# A nanobody against a bacterial TNase-like domain

A lone glutamate stands out at this site on a bacterial TNase-like domain-containing protein. It is the only acidic residue on a surface otherwise made largely of leucines, lysines and a few small or polar residues. The binder is a 116-residue nanobody (VHH), and both chains are numbered sequentially. Every structure and change in binding described here is computed, and none has been measured.

Target: MARKETVKKIVDGDTIETSVRKRPIRIEGIDTPEKGKPGYSEAKQALGKLLKGEKVTVTPVATDQYGRTVAKVKLGNALVNNLMKKHQKK

Starting nanobody: QVQLQESGGGLVQAGGSLRLSCAASGNISSFLTIGWYRQAPGKEREFVAGIVVDFLNYADSVKGRFTISRDNAKNTVYLQMNSLKPEDTAVYYCAARYPRIEPPYWGQGTQVTVSS

That glutamate is the target's Glu54, on a strand, and it starts out in a salt bridge with the binder's Arg97. The binder's CDR2 faces the target's Leu50 and Leu83, both helical, while framework residues Tyr37 and Phe47 meet the target's Asn77. Substitutions always refer to the binder, and each variant is compared with its parent, the best design up to that point.

## Across the CDR loops

The first variant is Leu32→His/Val52→Phe/Phe55→Leu. Leu32, in CDR1, rests against the target's Glu54. In CDR2, Val52 touches the target's Leu83, and Phe55 its Asn82 and Leu83. Predicted engagement with the target intensifies, and this variant becomes the parent.

His32 keeps the Glu54 contact and hydrogen-bonds to the backbone of the target's Leu50. Phe52 spreads over the target's Leu75, Ala78 and Leu83, while Leu55 meets its Leu50, Leu83 and Lys86. The binder's Val53 shifts from the target's Leu50 to Lys49, and Asn57 loses a hydrogen bond to the target's Asn77 backbone. Broader nonpolar coverage may explain the gain, but this variant cannot apportion the credit.

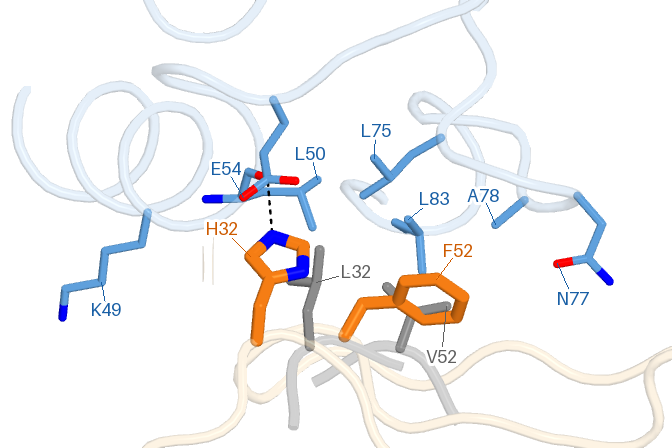
Val52→Phe and Leu32→His near the target's Leu50, Glu54, Leu75 and Leu83, with old side chains gray, new ones orange and target residues blue. These views use one predicted model apiece and draw its polar contacts as dashes; the description keeps to bonds found in a majority of the models.

Arg100→Lys alters a CDR3 residue that lies against the target's Gly53 and hydrogen-bonds through its backbone to Glu54. The change is predicted to hurt binding. Lysine keeps both interactions, so local contacts do not explain the loss. Elsewhere, the binder's Lys63 comes close to the target's Lys85, a possible source of repulsion.

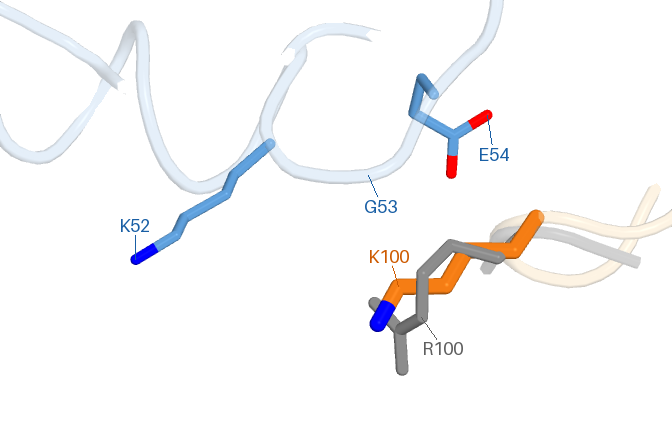
Arg100→Lys beside the target's Lys52, Gly53 and Glu54.

## Along CDR2

Leu56→Val shortens a side chain that only grazes the target's Leu83. In the prediction, this seems to do little, and the parent stays. Valine is just as peripheral. The binder's Phe52 loses touch with the target's Leu75, and Asn57 with its Ala78, apparently at little cost.

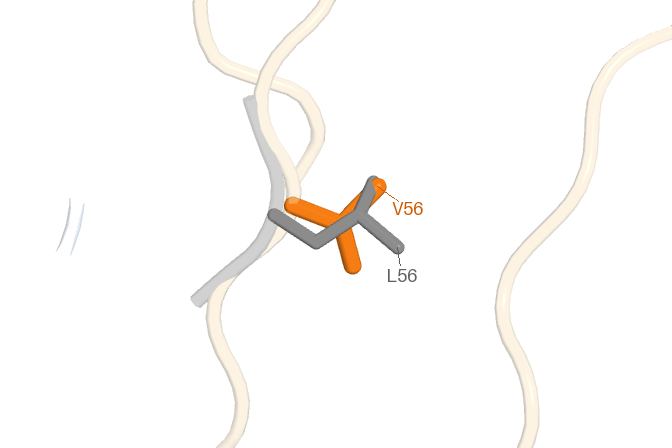
Leu56→Val, with no target residue close enough to be drawn.

Val53→Trp puts a large ring where valine leans on the target's Lys49. Modelled engagement likely fades. Tryptophan keeps that contact and even hydrogen-bonds to the Lys49 backbone. The contacts alone don't account for the result, though the ring may be awkward to fit against the helix.

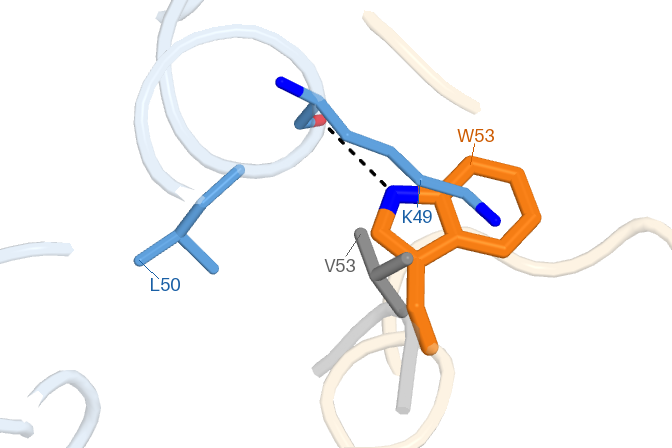
Val53→Trp next to the target's Lys49 and Leu50.

Phe52→Leu replaces the ring covering the target's Leu75, Ala78 and Leu83. The change is expected to weaken binding. Leucine retains only Leu75, and although the binder's Val53 regains the target's Leu50, Leu55 loses its Lys86 contact. A smaller, branched side chain probably cannot span this nonpolar patch.

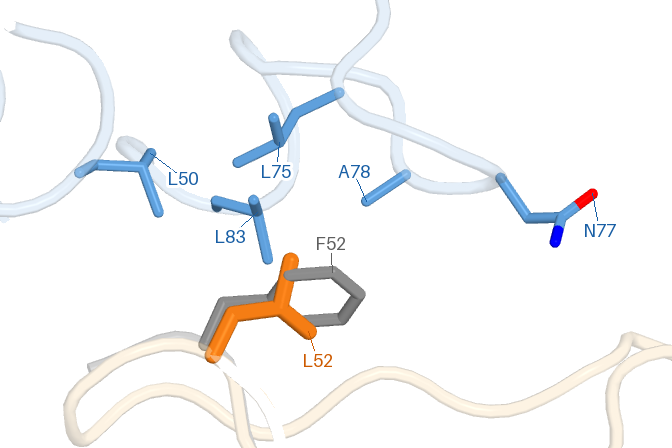
Phe52→Leu among the target's Leu75, Ala78 and Leu83.

## Around the target's Glu54 and the edges of CDR2

His32→Met/Asp54→Trp/Arg97→Lys alters all three loops. His32 bonds to the target's Leu50 backbone and touches Glu54, the binder's Asp54 brushes the target's Lys86, and Arg97 supplies the salt bridge. The combination seems to hurt predicted binding badly. No reliable bound arrangement emerges, so there are no new contacts to read. Disturbing two partners of Glu54 is a plausible cause, but so is the bulky tryptophan.

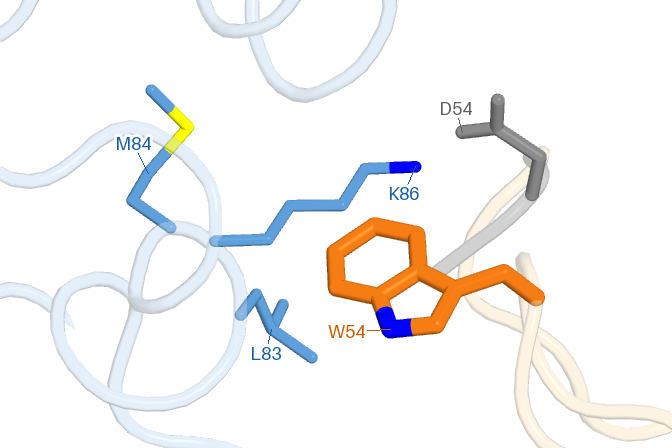
Asp54→Trp near the target's Leu83, Met84 and Lys86.

Asn57→His changes a CDR2 residue that sits against the target's Ala78. Predicted engagement remains about steady, and the parent is kept. Histidine holds on to Ala78 and also reaches the target's Leu83, so an added contact need not bring a gain.

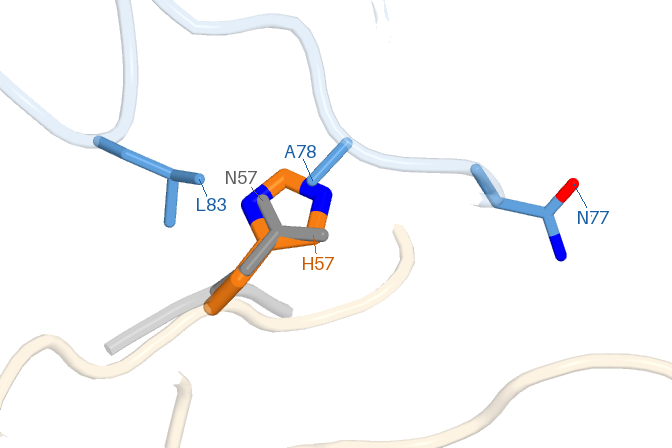
Asn57→His beside the target's Asn77, Ala78 and Leu83.

Arg100→Phe removes the charge from the residue lying on the target's Gly53 and backbone-bonded to Glu54. The change hurts computed binding. Phenylalanine preserves both interactions and leans on Glu54 too. The binder's Lys63 again nears the target's Lys85, and the contacts lost with Leu56→Val disappear here as well. Since lysine also falls short, arginine's flat guanidinium group may matter more than charge or bulk alone.

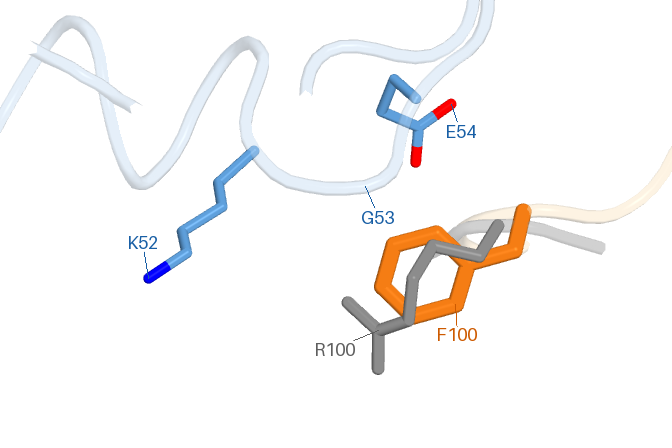
Arg100→Phe near the target's Lys52, Gly53 and Glu54.

In Thr33→Met/Leu55→Pro/Pro99→Phe, the outgoing Thr33 of CDR1 has no consistent target contact, Leu55 touches the target's Leu50, Leu83 and Lys86, and Pro99 of CDR3 skims its Glu54. The change seems to damage modelled binding severely. The nanobody finds no dependable placement on the target. Adding one proline and removing another could reshape both CDR2 and CDR3, although no substitution can be singled out.

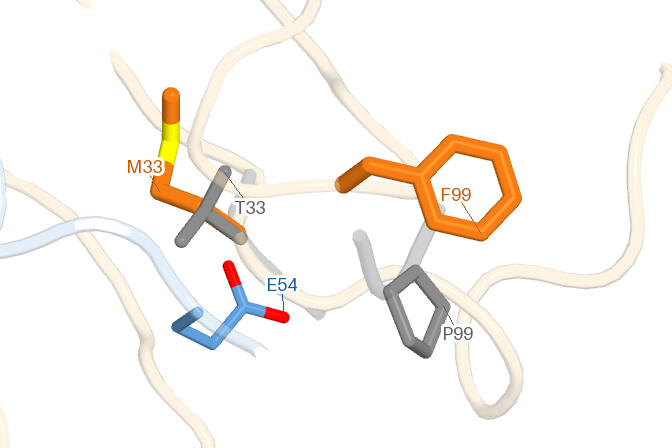
Pro99→Phe and Thr33→Met with the target's Glu54, the variant laid onto the parent's pose.

Phe52→Trp/Val53→Glu/Asn57→Asp stays within CDR2. Phe52 covers the target's Leu75, Ala78 and Leu83, Val53 meets its Lys49, and Asn57 its Ala78. Predicted engagement fades sharply. Trp52 adds the target's Leu50 to the old contacts, Glu53 stays against Lys49, and Asp57 only skirts the target's Ala78, Asn82 and Leu83. The binder's Lys63 is once more near the target's Lys85. Two carboxylates beside a nonpolar surface could be costly, and tryptophan's own effect is unknown.

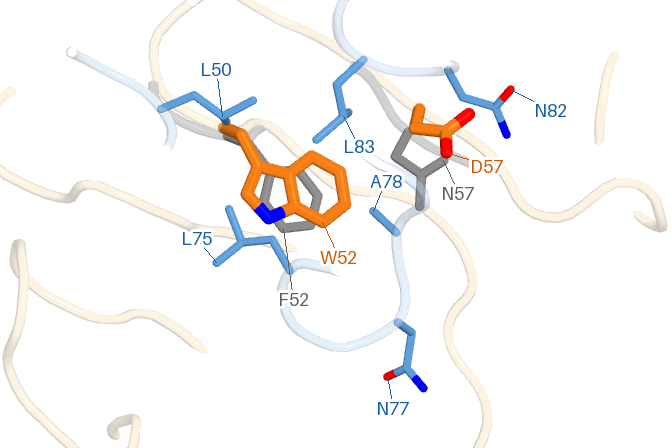
Phe52→Trp and Asn57→Asp near the target's Leu50, Leu75, Ala78 and Leu83.

Pro99→Lys swaps out the proline that lightly contacts the target's Glu54. The change is predicted to reduce binding. Lysine rests on Glu54 and hydrogen-bonds to the backbone of the target's Lys49 and Lys52, with the same distant shifts seen for Arg100→Phe. Proline may be holding CDR3 in a useful shape that new hydrogen bonds cannot make up for.

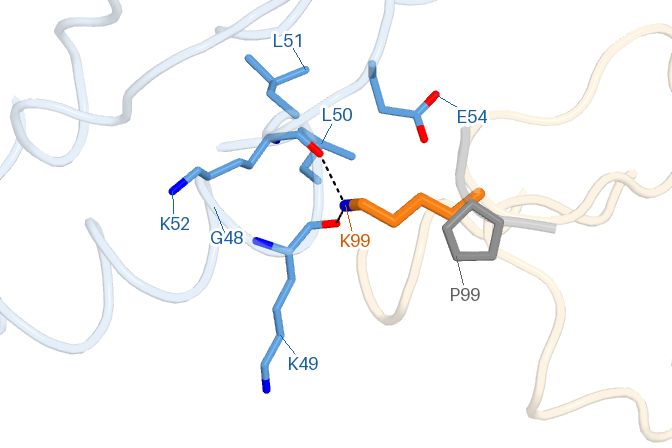
Pro99→Lys near the target's Lys49, Lys52 and Glu54.

## CDR2 and the target's leucine patch

Asn57→Arg lengthens the side chain next to the target's Ala78. This seems to hurt in the prediction. Arginine touches the target's Ala78 and Leu83, just as the tolerated histidine does. The difference may lie in its flexibility, or in bringing positive charge to a lysine-rich target.

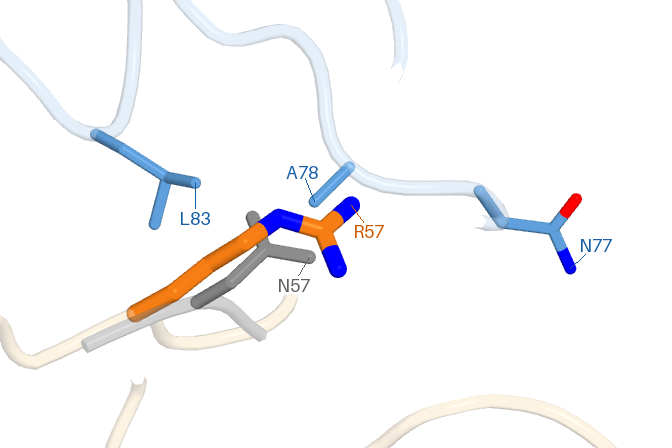
Asn57→Arg beside the target's Asn77, Ala78 and Leu83.

Phe52→Val restores the starting residue in place of the ring on the target's Leu75, Ala78 and Leu83. Computed engagement likely weakens. Valine makes only glancing contact with the target's Leu50, Leu75 and Leu83, though the binder's Val53 recovers Leu50. This isolates one substitution from the first variant and, together with Phe52→Leu, suggests the patch needs a broad ring.

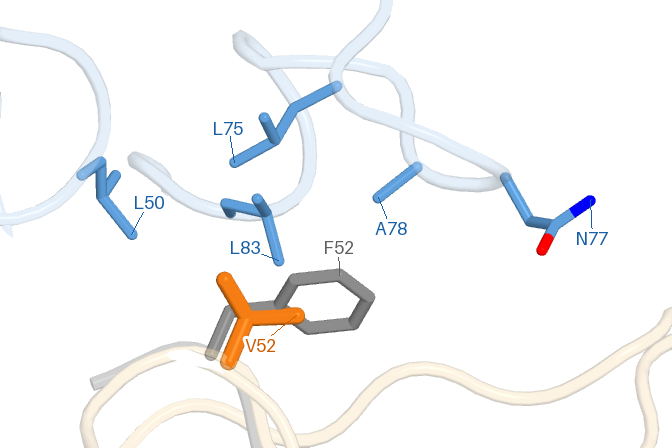
Phe52→Val facing the target's Leu50, Leu75 and Leu83.

Leu55→Tyr replaces the leucine nestled against the target's Leu50, Leu83 and Lys86. The change is predicted to help binding, and it is carried forward into the new parent. Tyrosine keeps those contacts and extends to the target's His87, touching it and forming a hydrogen bond. The binder's Val53 also regains the target's Leu50. Tyrosine probably suits this spot because its ring covers the leucines while its hydroxyl can reach a polar partner.

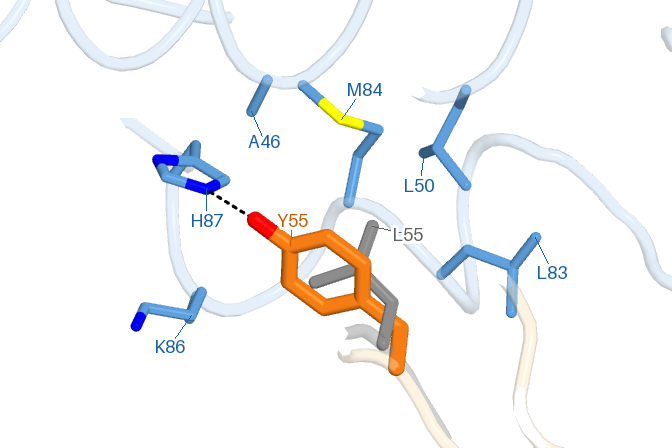
Leu55→Tyr among the target's Leu50, Leu83, Lys86 and His87.

## The CDR3 salt bridge and the middle of CDR2

Arg97→Glu reverses the charge of the residue paired with the target's Glu54. The change seems to hurt predicted binding greatly. Glu97 makes no lasting target contact, and a new salt bridge between the binder's Glu102 and the target's Lys4 does not compensate. The likely cause is the lost ion pair, perhaps compounded by repulsion from Glu54.

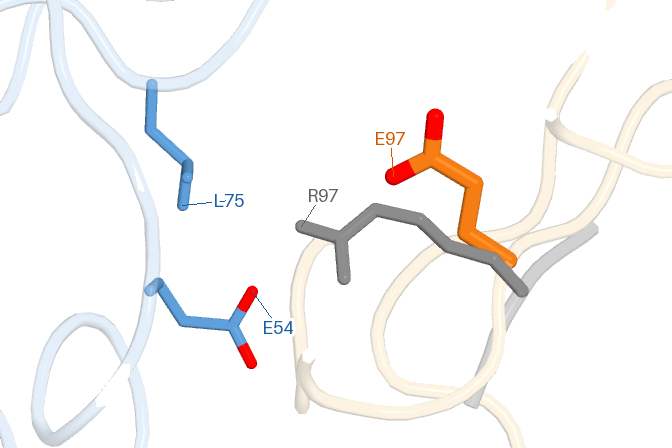
Arg97→Glu near the target's Glu54 and Leu75.

Phe52→Tyr adds a hydroxyl to the ring lying across the target's Leu75, Ala78 and Leu83. Modelled engagement likely intensifies, making this variant the parent. Tyrosine keeps the same contacts, and the binder's Asn57 recovers its hydrogen bond to the target's Asn77 backbone. The hydroxyl shows no bond of its own to the target, so the benefit may be indirect.

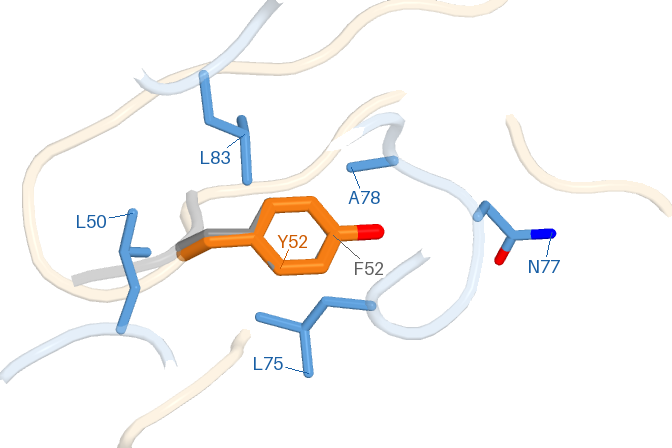
Phe52→Tyr over the target's Leu75, Ala78 and Leu83.

Val53→Glu, now on its own, changes a residue touching the target's Lys49 and Leu50. The change is predicted to hurt binding heavily. Glutamate touches the same residues but forms no salt bridge with Lys49. Partly burying an unpaired charge against leucine probably carries a steep cost, which may also have contributed in the earlier CDR2 triple variant.

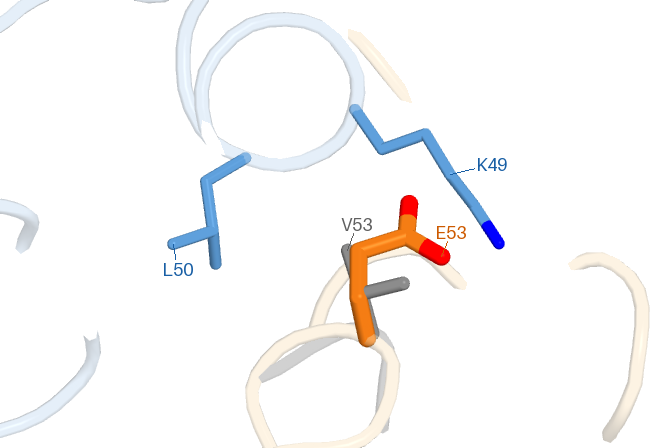
Val53→Glu against the target's Lys49 and Leu50.

## What this target wants from a binder

The best design overall carries Leu32→His/Val52→Tyr/Phe55→Tyr. It has a confidently modelled interface and is predicted to bind far better than the starting nanobody.

Final nanobody: QVQLQESGGGLVQAGGSLRLSCAASGNISSFHTIGWYRQAPGKEREFVAGIYVDYLNYADSVKGRFTISRDNAKNTVYLQMNSLKPEDTAVYYCAARYPRIEPPYWGQGTQVTVSS

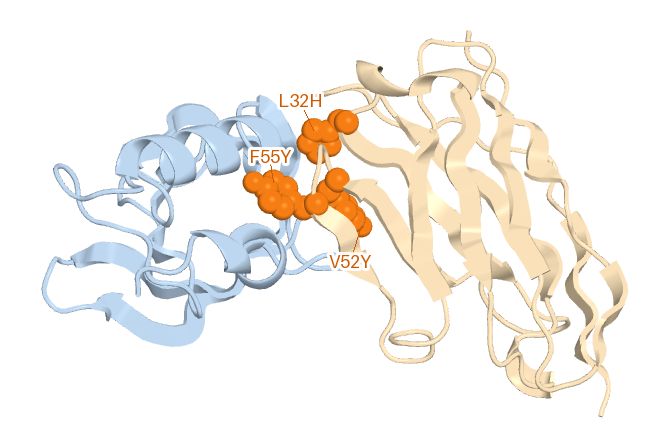
The whole final complex, with the target pale blue, the binder pale orange and side chains that differ from the start as orange spheres.

The predictions favor aromatic coverage of the target's leucines, with tyrosine at binder position 52 spanning Leu75, Ala78 and Leu83, and tyrosine at 55 bridging Leu50 and Leu83 while hydrogen-bonding to His87. Between them, binder position 53 does best with a small nonpolar residue such as valine.

Around the target's Glu54, they favor Arg97 for the salt bridge, with Pro99 and Arg100 retained. The binder's His32 adds a hydrogen bond to the target's backbone, though its contribution is never isolated. Framework Tyr37 and Phe47 meet the target's Asn77 but go untested. Binder position 56 accepts valine, and 57 accepts histidine in the earlier parent.

The predictions argue against acidic residues at binder positions 53 and 97, tryptophan at 53, smaller aliphatic side chains at 52, arginine at 57, lysine at 99, and lysine or phenylalanine at 100.